# Fitting an antibody to a charged helical surface of ribosomal protein bS20

A helical surface that mixes long, charged side chains with small alanines poses an awkward chemical problem. A binder has to cover the nonpolar patches while offering partners to any polar groups it shields from water. The target here, small ribosomal subunit protein bS20 from Actinomycetes, presented such a surface to an antibody Fv.

Target sequence: MANIKSQQKRNKTNERARLRNKSVKSSLRTAVRAFREAAHAGDKEKAAELLVSTNRKLDKAASKGVIHKNQAANKKSALAQALNKL

Starting antibody: VH: EVQLQQSGPGLVKPSQTLSLTCAISGDSVSSSLSRWNWIRQSPSRGLEWLGRTYYVKKWRNDYAVSVKSRITINPDTSKNQFSLQLNSVTPEDTAVYYCARIQVIFEGDTLVFRMDVWGQGTMVTVSS VL: QAVVTQPASVSGSPGQSITISCTGTSSDVGIFDDVSWYQQHPGKAPKLIIYEGSKRPSGISYRFSGSKSGNTASLTISGLQAEDEANYYCSSRDGPISFGGGTKVTVL

The predicted pose of the binder on its target:
């Protein structure tokens, strides 16, 4: 079976990519949740700090192809609008 | 259920201080999810926002530019109330005064500020 | 610095639909996605009937609907009833900072 070795290599590479994407998405959810909690409590200063770091994570996730660039832009816009209401 | 009950005198002489109180039931004046506002209404000016007080890590105030030099809004956590003081009143300050709560909530990704509860109103006449 | 403009009065017959406009005069008038509408009967406090441009608080009739286009928000009252005779006020995104001048609705 000449292709067993290359199939095993593809399986490891696919699993490594899956775990990376899961980790990046989890980090995004945590960052967005922290922002929403600060904004909901009316803490504009903390929400502004969290917006900067959350936007960085969204852009990085988009550049890595974990999320679509339009998803990142839409989320950034929604978070910025929420901050501007504070 | 949140309710706002206003109290204070309805007649104030020119140059004196208008003083009103708004008592809160069903919510806390120190809730970070609420903004405590004063609005007034007159035939010549319609509805006019005057200012607010609220607690986020510390007590904060925002005042309308038109009254900023004369207005003070203070919380009273022990009585669960907030007050309005407007100094140096003139007949142009004659109005019905309302207190009101803005509620802060997320609906989906949208941060919502809605003025959902109003006091009953207090007619204040400024006249000699 | 936002200024919002409403017509002074609107009238209709019972069962008709009427529309009240609320127009901003500056691009800096709050985001009309969060325009609020208030109903006020004589001698009563204002009552929130629409928020976020089109949402109804619990207990508000489906006869009241809100919409927006550009710098204009609209309140529509369908199936007009005598109890709808009141003053109606809009406010911009910053809530109480900018109120419209109010519209008196008369039911003929």
């Amino acid at each position: 079976m000449a292709n067993i070795k290359s199939q095993q290599k593809r399986n490891k590479t696919n699993e490594r990519a899956r775990l990376r994407n899961k980790s990046v998405k989890s980090s995004l959810r945590t960052a967005v949740r922290a922002f929403r909690e600060a904004a909901h409590a009316g803490d504009k200063e903390k929400a502004a700090e969290l917006l900067v770091s959350t936007n960085r994570k969204l852009d990085k996730a988009a550049s890595k192809g974990v999320i679509h660039k339009n998803q990142a832009a839409n989320k950034k816009s929604a978070l910025a609008q929420a901050l501007n209401k504070l | 259920e949140v309710q706002l009950q206003q109290s204070g005198p309805g007649l104030v002489k020119p140059s004196q201080t208008l003083s009103l109180t708004c008592a809160i039931s069903g919510d806390s004046v120190s809730s970070s999810l609420s903004r405590w506002n004063w609005i007034r209404q007159s035939p010549s000016r319609g509805l006019e926002w005057l200012g607010r007080t609220y607690y986020v890590k510390k007590w904060r105030n925002d005042y309308a530019v038109s009254v900023k030099s004369r207005i003070t809004i203070n919380p009273d956590t022990s009585k669960n109330q907030f007050s309005l003081q407007l100094n140096s009143v003139t007949p142009e300050d004659t109005a019905v005064y309302y207190c009101a709560r803005i509620q802060v909530i997320f609906e989906g990704d949208t941060l919502v500020f809605r003025m959902d509860v109003w006091g009953q109103g207090t007619m204040v006449t400024v006249s000699s | 610095q936002a200024v919002v403009t409403q017509p002074a009065s609107v009238s209709g017959s019972p069962g008709q639909s009427i529309t009240i406009s609320c127009t901003g005069t500056s691009s800096d008038v709050g985001i009309f996605d969060d325009v609020s509408w208030y109903q006020q009967h004589p001698g009563k406090a204002p009552k929130l009937i629409i928020y976020e441009g089109s949402k109804r608080p619990s207990g508000i009739s489906y006869r009241f609907s809100g919409s927006k286009s550009g710098n204009t928000a609209s309140l529509t009252i369908s199936g007009l009833q005598a109890e709808d005779e009141a003053n109606y006020y809009c406010s911009s995104r910053d809530g109480p900072i900018s109120f419209g001048g109010g519209t008196k609705v008369t039911v003929l």

Nothing was measured at the bench, and all structures and effects on binding were computed predictions. Residues are numbered sequentially along each chain, without an antibody numbering scheme. Each variant was compared with the parent sequence, meaning the best design up to that point.

## 1. Heavy-chain p.Lys57His + p.Leu111Phe

This variant was classified as strongly affinity-reducing in the prediction. In the parent sequence, heavy-chain Lys57 in CDR-H2 formed a salt bridge with target Asp43. Heavy-chain Leu111 in CDR-H3 lay against target Ala82, Lys85 and Leu86, with a backbone hydrogen bond to Lys85.

The variant could not be placed reliably. Mostly neutral histidine may have lost the charge pairing, or phenylalanine may have crowded the helix. Neither replacement was kept.

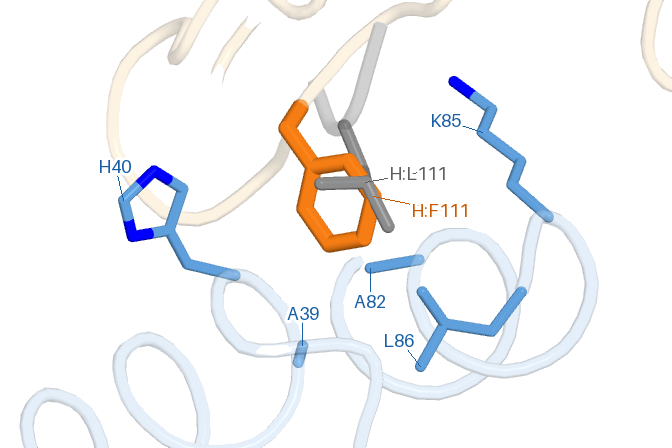
Heavy-chain p.Leu111Phe is shown near target Ala82, Lys85 and Leu86, with the old side chain gray, the new one orange and target residues blue. Here and below, any dashes link polar atoms that lie close in one sampled model; the discussion ignores those that don't recur across predictions.

## 2. Heavy-chain p.Arg35Tyr + p.Phe113Pro

With these replacements made, binding was expected to be much poorer. Heavy-chain Arg35 in CDR-H1 had only grazed target Gly42, while heavy-chain Phe113 in CDR-H3 rested against target Lys85.

An aromatic face can cover lysine's hydrocarbon stem, whereas proline offers less surface and constrains the backbone. Without a dependable structure, that possible cost could not be separated from the loss of arginine. The parent sequence stood.

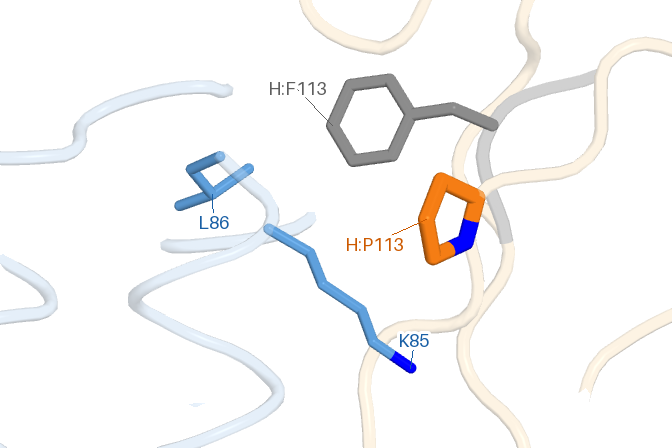
Heavy-chain p.Phe113Pro is shown beside target Lys85 and Leu86.

## 3. Heavy-chain p.Gly108Pro + light-chain p.Arg93Asp

As a variant of the parent sequence, this was a far weaker predicted binder. Heavy-chain Gly108 in CDR-H3 had made a backbone hydrogen bond to target Arg36, and light-chain Arg93 in CDR-L3 had leaned on target Lys85.

The new arrangement was uncertain. Proline forbids many conformations open to glycine and may have distorted the loop, while the short aspartate may have lacked arginine's reach. Both were discarded.

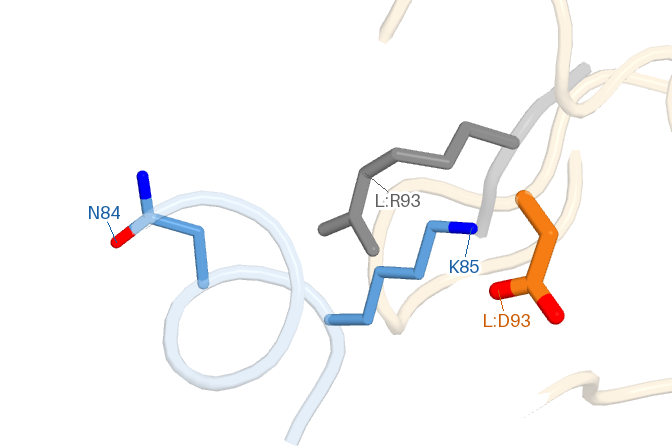
Light-chain p.Arg93Asp is overlaid on the parent pose near target Asn84 and Lys85.

## 4. Heavy-chain p.Ser32Glu

On a quick reading of the prediction, this replacement seemed to hurt binding badly. Heavy-chain Ser32 in CDR-H1 had sat against target Ala41, whose methyl group offers nothing to a charge. No trustworthy complex emerged, but a long carboxylate-bearing side chain plausibly fitted poorly there. Serine stayed.

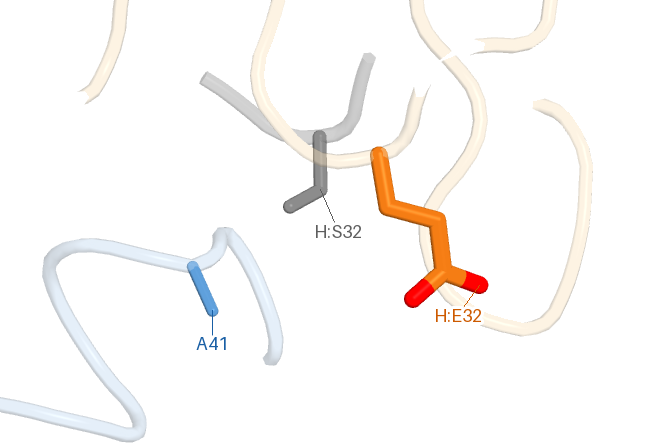
Heavy-chain p.Ser32Glu is shown next to target Ala41.

## 5. Heavy-chain p.Asp109Arg

Relative to the parent sequence, this replacement weakened the modelled association. Heavy-chain Asp109 in CDR-H3 had formed salt bridges with target Arg36 and Lys75. Although the arginine's position was unresolved, reversing the charge probably exchanged attraction for repulsion. Aspartate was retained.

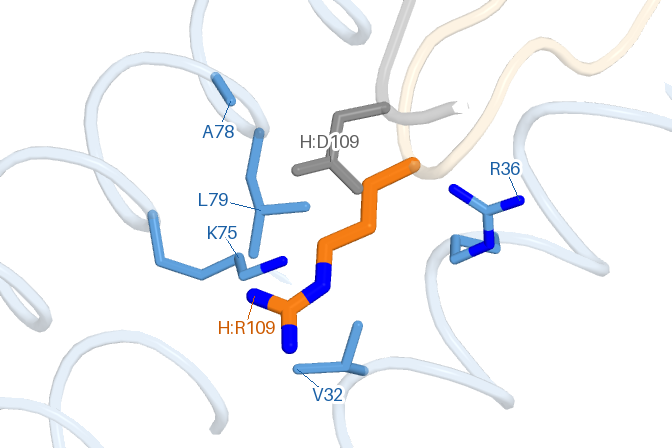
Heavy-chain p.Asp109Arg is overlaid on the parent pose near target Arg36, Lys75 and Ala78.

## 6. Heavy-chain p.Gly108Tyr

The computed classification was strongly affinity-reducing. The parent's backbone hydrogen bond from heavy-chain Gly108 to target Arg36 could not be assessed in the variant, which had no reliable binding geometry.

Here the glycine was replaced alone. A loop that needs glycine's small size or conformational freedom would explain both this result and the earlier proline variant. Glycine remained.

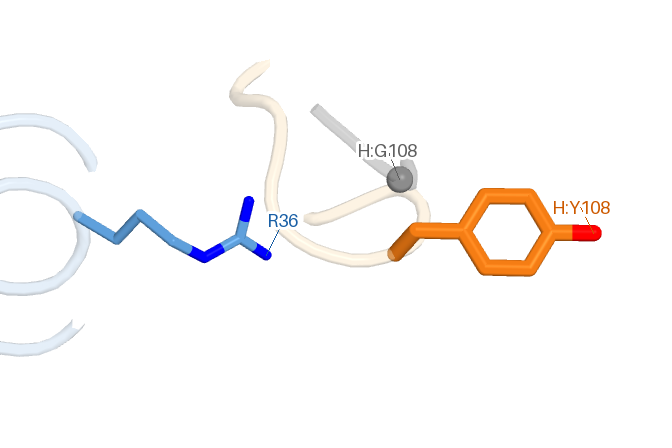
Heavy-chain p.Gly108Tyr is overlaid on the parent pose beside target Arg36.

## 7. Heavy-chain p.Ser32Asp

With this replacement, binding was predicted to be much poorer. Aspartate is shorter than glutamate, yet it too left the complex ill-defined. Both outgrow serine and are costly to strip of water, so size, charge or both may have spoiled the contact with target Ala41. The parent sequence was unchanged.

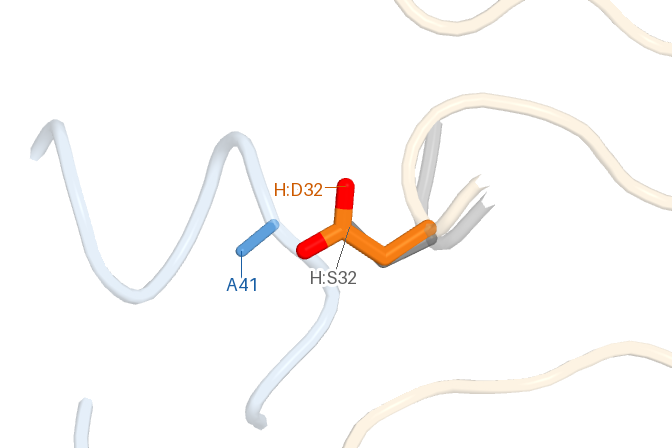
Heavy-chain p.Ser32Asp is overlaid on the parent pose beside target Ala41.

## 8. Heavy-chain p.Val56Tyr + light-chain p.Arg93Asn

This variant was modelled as a far weaker binder than its parent. Heavy-chain Val56 in CDR-H2 had nestled against Gly42 in a target loop, and light-chain Arg93 against target Lys85.

Glycine allows a close approach that tyrosine may have obstructed, while asparagine shortened the light-chain side chain. With no credible placement, the blame could not be divided, and neither was carried forward.

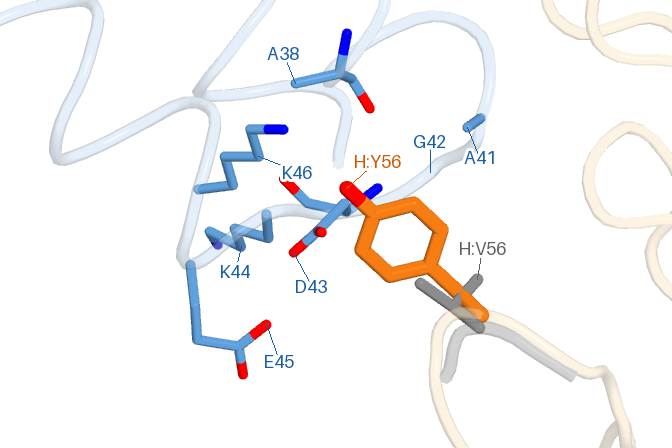
Heavy-chain p.Val56Tyr is overlaid on the parent pose near target Ala41, Gly42 and Asp43.

## 9. Light-chain p.Asp34Ser

At first look, this replacement seemed to help predicted binding. Light-chain position 34 in CDR-L1 made only glancing contact with target Lys85 both before and after, so the contacts did not explain the gain.

Light-chain Glu52 in CDR-L2 already paired with that lysine, and a second carboxylate may have cost more to desolvate than it returned. This variant became the parent sequence.

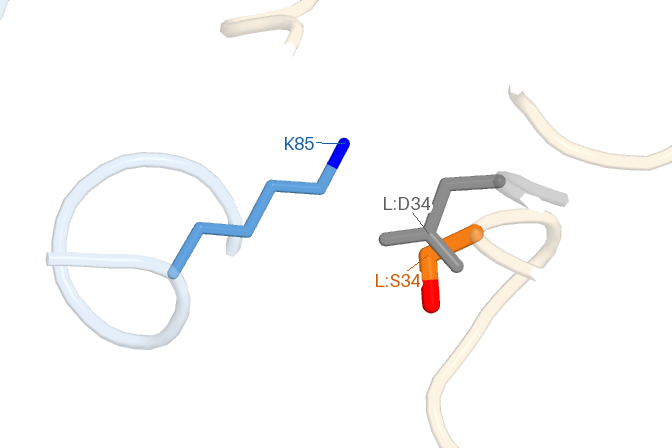
Light-chain p.Asp34Ser is shown beside target Lys85.

## 10. Heavy-chain p.Ser32Val + p.Phe106Asp

Relative to the new parent sequence, this pair greatly weakened the computed association. Heavy-chain Phe106 in CDR-H3 had covered target Arg36, Ala39, His40 and Ala82, while heavy-chain Ser32 adjoined target Ala41.

No dependable pose resulted. Aspartate would be a poor substitute for a ring lying over alanines, although valine, like the other replacements for Ser32, also added bulk. The pair was dropped.

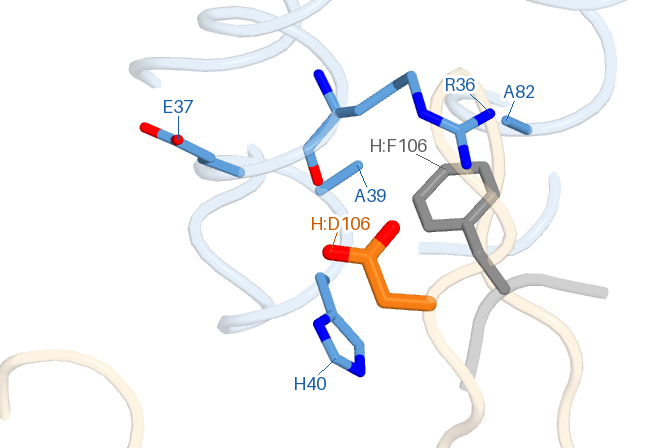
Heavy-chain p.Phe106Asp is overlaid on the parent pose among target Arg36, Ala39, His40 and Ala82.

## 11. Heavy-chain p.Val104Asp + light-chain p.Arg93Trp

The prediction classed this variant as strongly affinity-reducing. Heavy-chain Val104 in CDR-H3 had made a backbone hydrogen bond to target His40, and light-chain Arg93 by now only brushed target Asn84 and Lys85.

The variant's orientation was unclear. Aspartate could in principle keep a backbone bond, but its charge may have unsettled the loop, or tryptophan may have been too large. Neither was adopted.

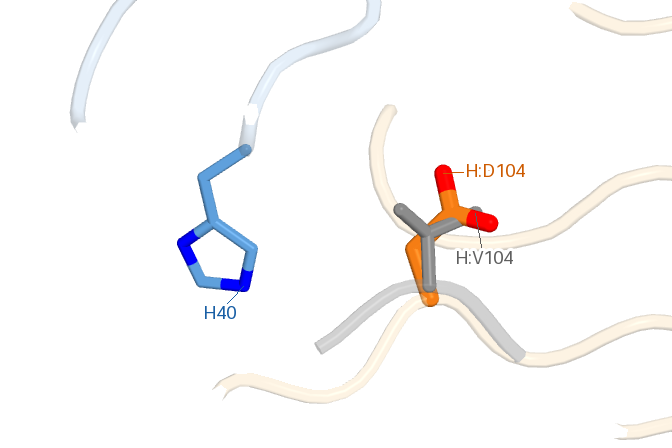
Heavy-chain p.Val104Asp is overlaid on the parent pose beside target His40.

## 12. Heavy-chain p.Phe106Trp + light-chain p.Gly95Ala

With both replacements made, binding was expected to be much better. Heavy-chain Trp106 kept phenylalanine's contacts with target Arg36, His40 and Ala82, met Phe35 in place of Ala39, and hydrogen-bonded to the Arg36 backbone. Indole offers a broader face and an NH donor, which plausibly suited this patch.

Light-chain position 95 in CDR-L3 had no persistent target contact as either residue, but alanine may have stiffened its loop, so tryptophan could not take sole credit. Both entered the parent sequence.

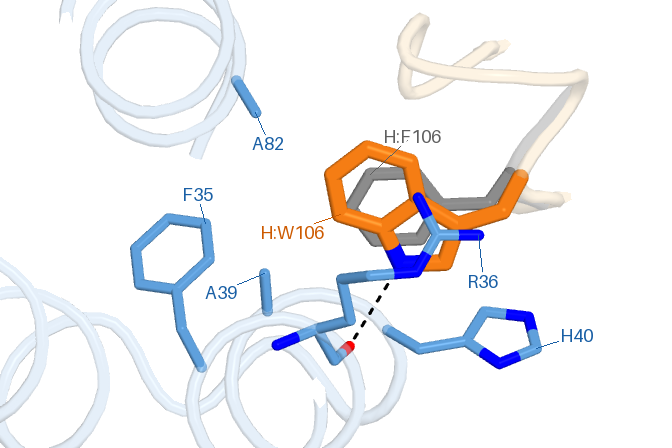
Heavy-chain p.Phe106Trp is shown among target Phe35, Arg36, Ala39, His40 and Ala82.

## 13. Heavy-chain p.Tyr54Asn + light-chain p.Asp94Pro

As a variant of that parent, this was a stronger predicted binder. Heavy-chain position 54 in CDR-H2 lacked a lasting target contact before and after. In CDR-L3, light-chain Pro94 settled against target Lys85, where aspartate had made no stable contact.

Elsewhere, light-chain Ser34 closed against target Lys85, and heavy-chain Ser32 gained a backbone hydrogen bond to target His40. Heavy-chain Leu33 and Trp106 lost their packing with that histidine, and heavy-chain Lys57 lost its salt bridge to target Asp43. Proline's rigid ring may have helped enclose the target lysine, but neither replacement was tested alone. Both were carried forward.

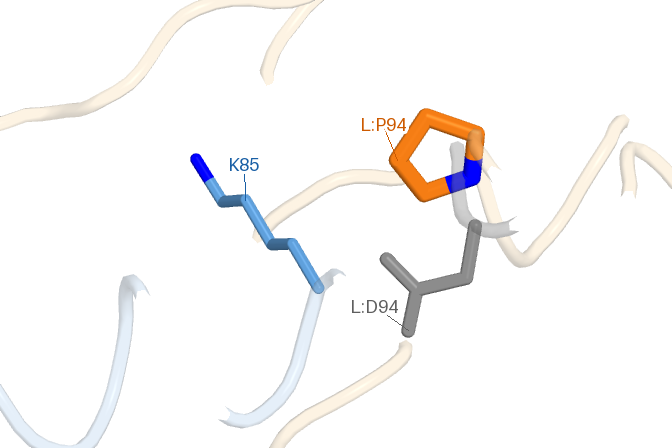
Light-chain p.Asp94Pro is shown beside target Lys85, with the old binder overlaid on the new pose.

## 14. Heavy-chain p.Trp106His + light-chain p.Pro94Gln

On a quick pass, this pair seemed to hurt modelled binding. Heavy-chain His106 lay against target His40, giving up tryptophan's contacts with target Phe35, Arg36 and Ala82 and its hydrogen bond. Light-chain Gln94 traded proline's packing for backbone-to-backbone hydrogen bonds with target Lys85 and Leu86, and rested against Leu86.

Heavy-chain Arg35 and Asn54 gained hydrogen bonds to the target backbone at Ala39 and Ala41, respectively, and heavy-chain Val56 met target His40. However, heavy-chain Val104 lost its bond to that histidine, and heavy-chain Asp109 left target Ala78. The new hydrogen bonds apparently did not repay the losses, perhaps because they merely replaced bonds to water. The parent sequence was kept.

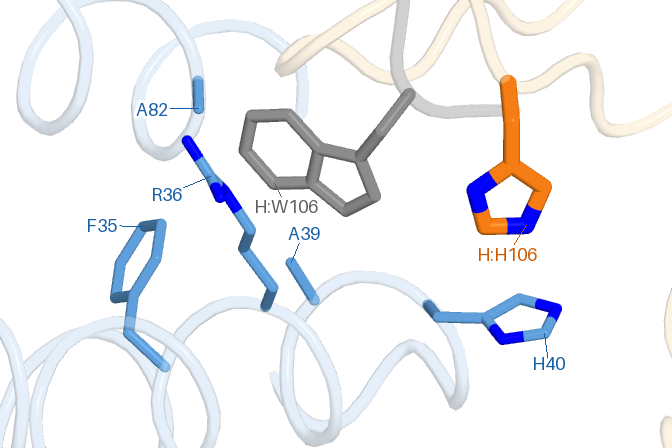
Heavy-chain p.Trp106His is shown among target Phe35, Arg36, His40 and Ala82.

## 15. Light-chain p.Ile31His

Relative to the parent sequence, this replacement left the predicted association about the same. Both side chains at this CDR-L1 position only skimmed target Asn84, suggesting a peripheral site where their chemical difference mattered little. Isoleucine stayed.

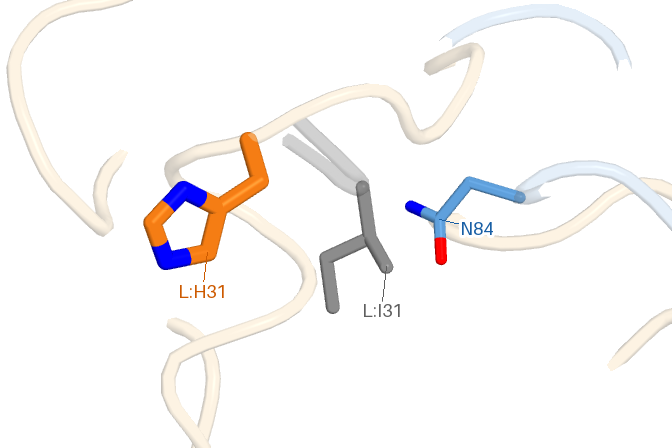
Light-chain p.Ile31His is shown beside target Asn84, with the old binder overlaid on the new pose.

## 16. Heavy-chain p.Leu111Tyr

This replacement's predicted classification was strongly affinity-reducing. Heavy-chain Leu111 now lay against target Ala39 and retained its backbone hydrogen bond to target Lys85. Tyrosine gave no convincing complex, echoing the earlier variant containing phenylalanine. The space probably suited a branched aliphatic group better than a larger, flat ring, and leucine was retained.

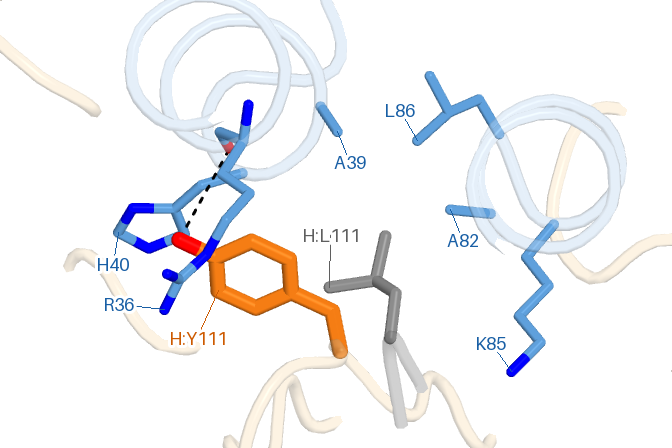
Heavy-chain p.Leu111Tyr is shown among target Ala39, Ala82, Lys85 and Leu86.

## What the predictions favored

The best design was variant 13, predicted to bind far better than the start and modelled with a confident interface. It carried heavy-chain p.Tyr54Asn + p.Phe106Trp and light-chain p.Asp34Ser + p.Asp94Pro + p.Gly95Ala.

Final antibody: VH: EVQLQQSGPGLVKPSQTLSLTCAISGDSVSSSLSRWNWIRQSPSRGLEWLGRTNYVKKWRNDYAVSVKSRITINPDTSKNQFSLQLNSVTPEDTAVYYCARIQVIWEGDTLVFRMDVWGQGTMVTVSS VL: QAVVTQPASVSGSPGQSITISCTGTSSDVGIFDSVSWYQQHPGKAPKLIIYEGSKRPSGISYRFSGSKSGNTASLTISGLQAEDEANYYCSSRPAPISFGGGTKVTVL

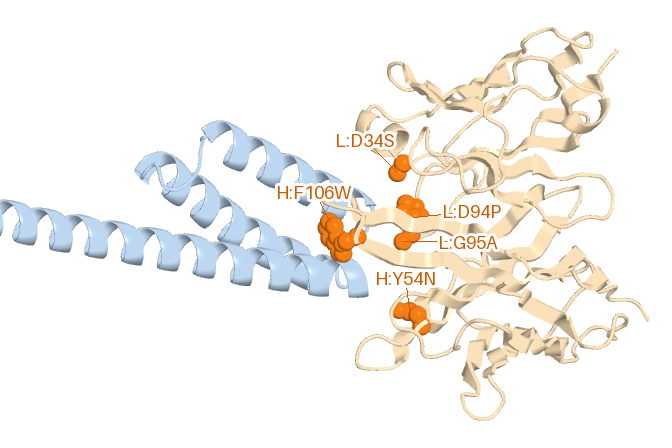
The final complex is shown with the target pale blue, the binder pale orange and side chains that differ from the start as orange spheres.

Heavy-chain CDR-H3 carried much of the interface. There the predictions favored a broad aromatic donor at 106 against target Phe35, Arg36 and Ala82, glycine at 108, an acid at 109 facing target Lys75, and leucine at 111. Heavy-chain Val104 and a small, neutral Ser32 made backbone hydrogen bonds to target His40. Around target Lys85, the favored arrangement was a salt bridge from light-chain Glu52 amid uncharged packing from heavy-chain Phe113 and light-chain Ser34 and Pro94.

In the heavy chain, the predictions argued against an acid at 32, bulk at 108, a positive charge at 109 and an aromatic ring at 111. More tentatively, because the evidence came from paired replacements, they also disfavored smaller polar residues at heavy-chain 106 and the loss of light-chain Arg93.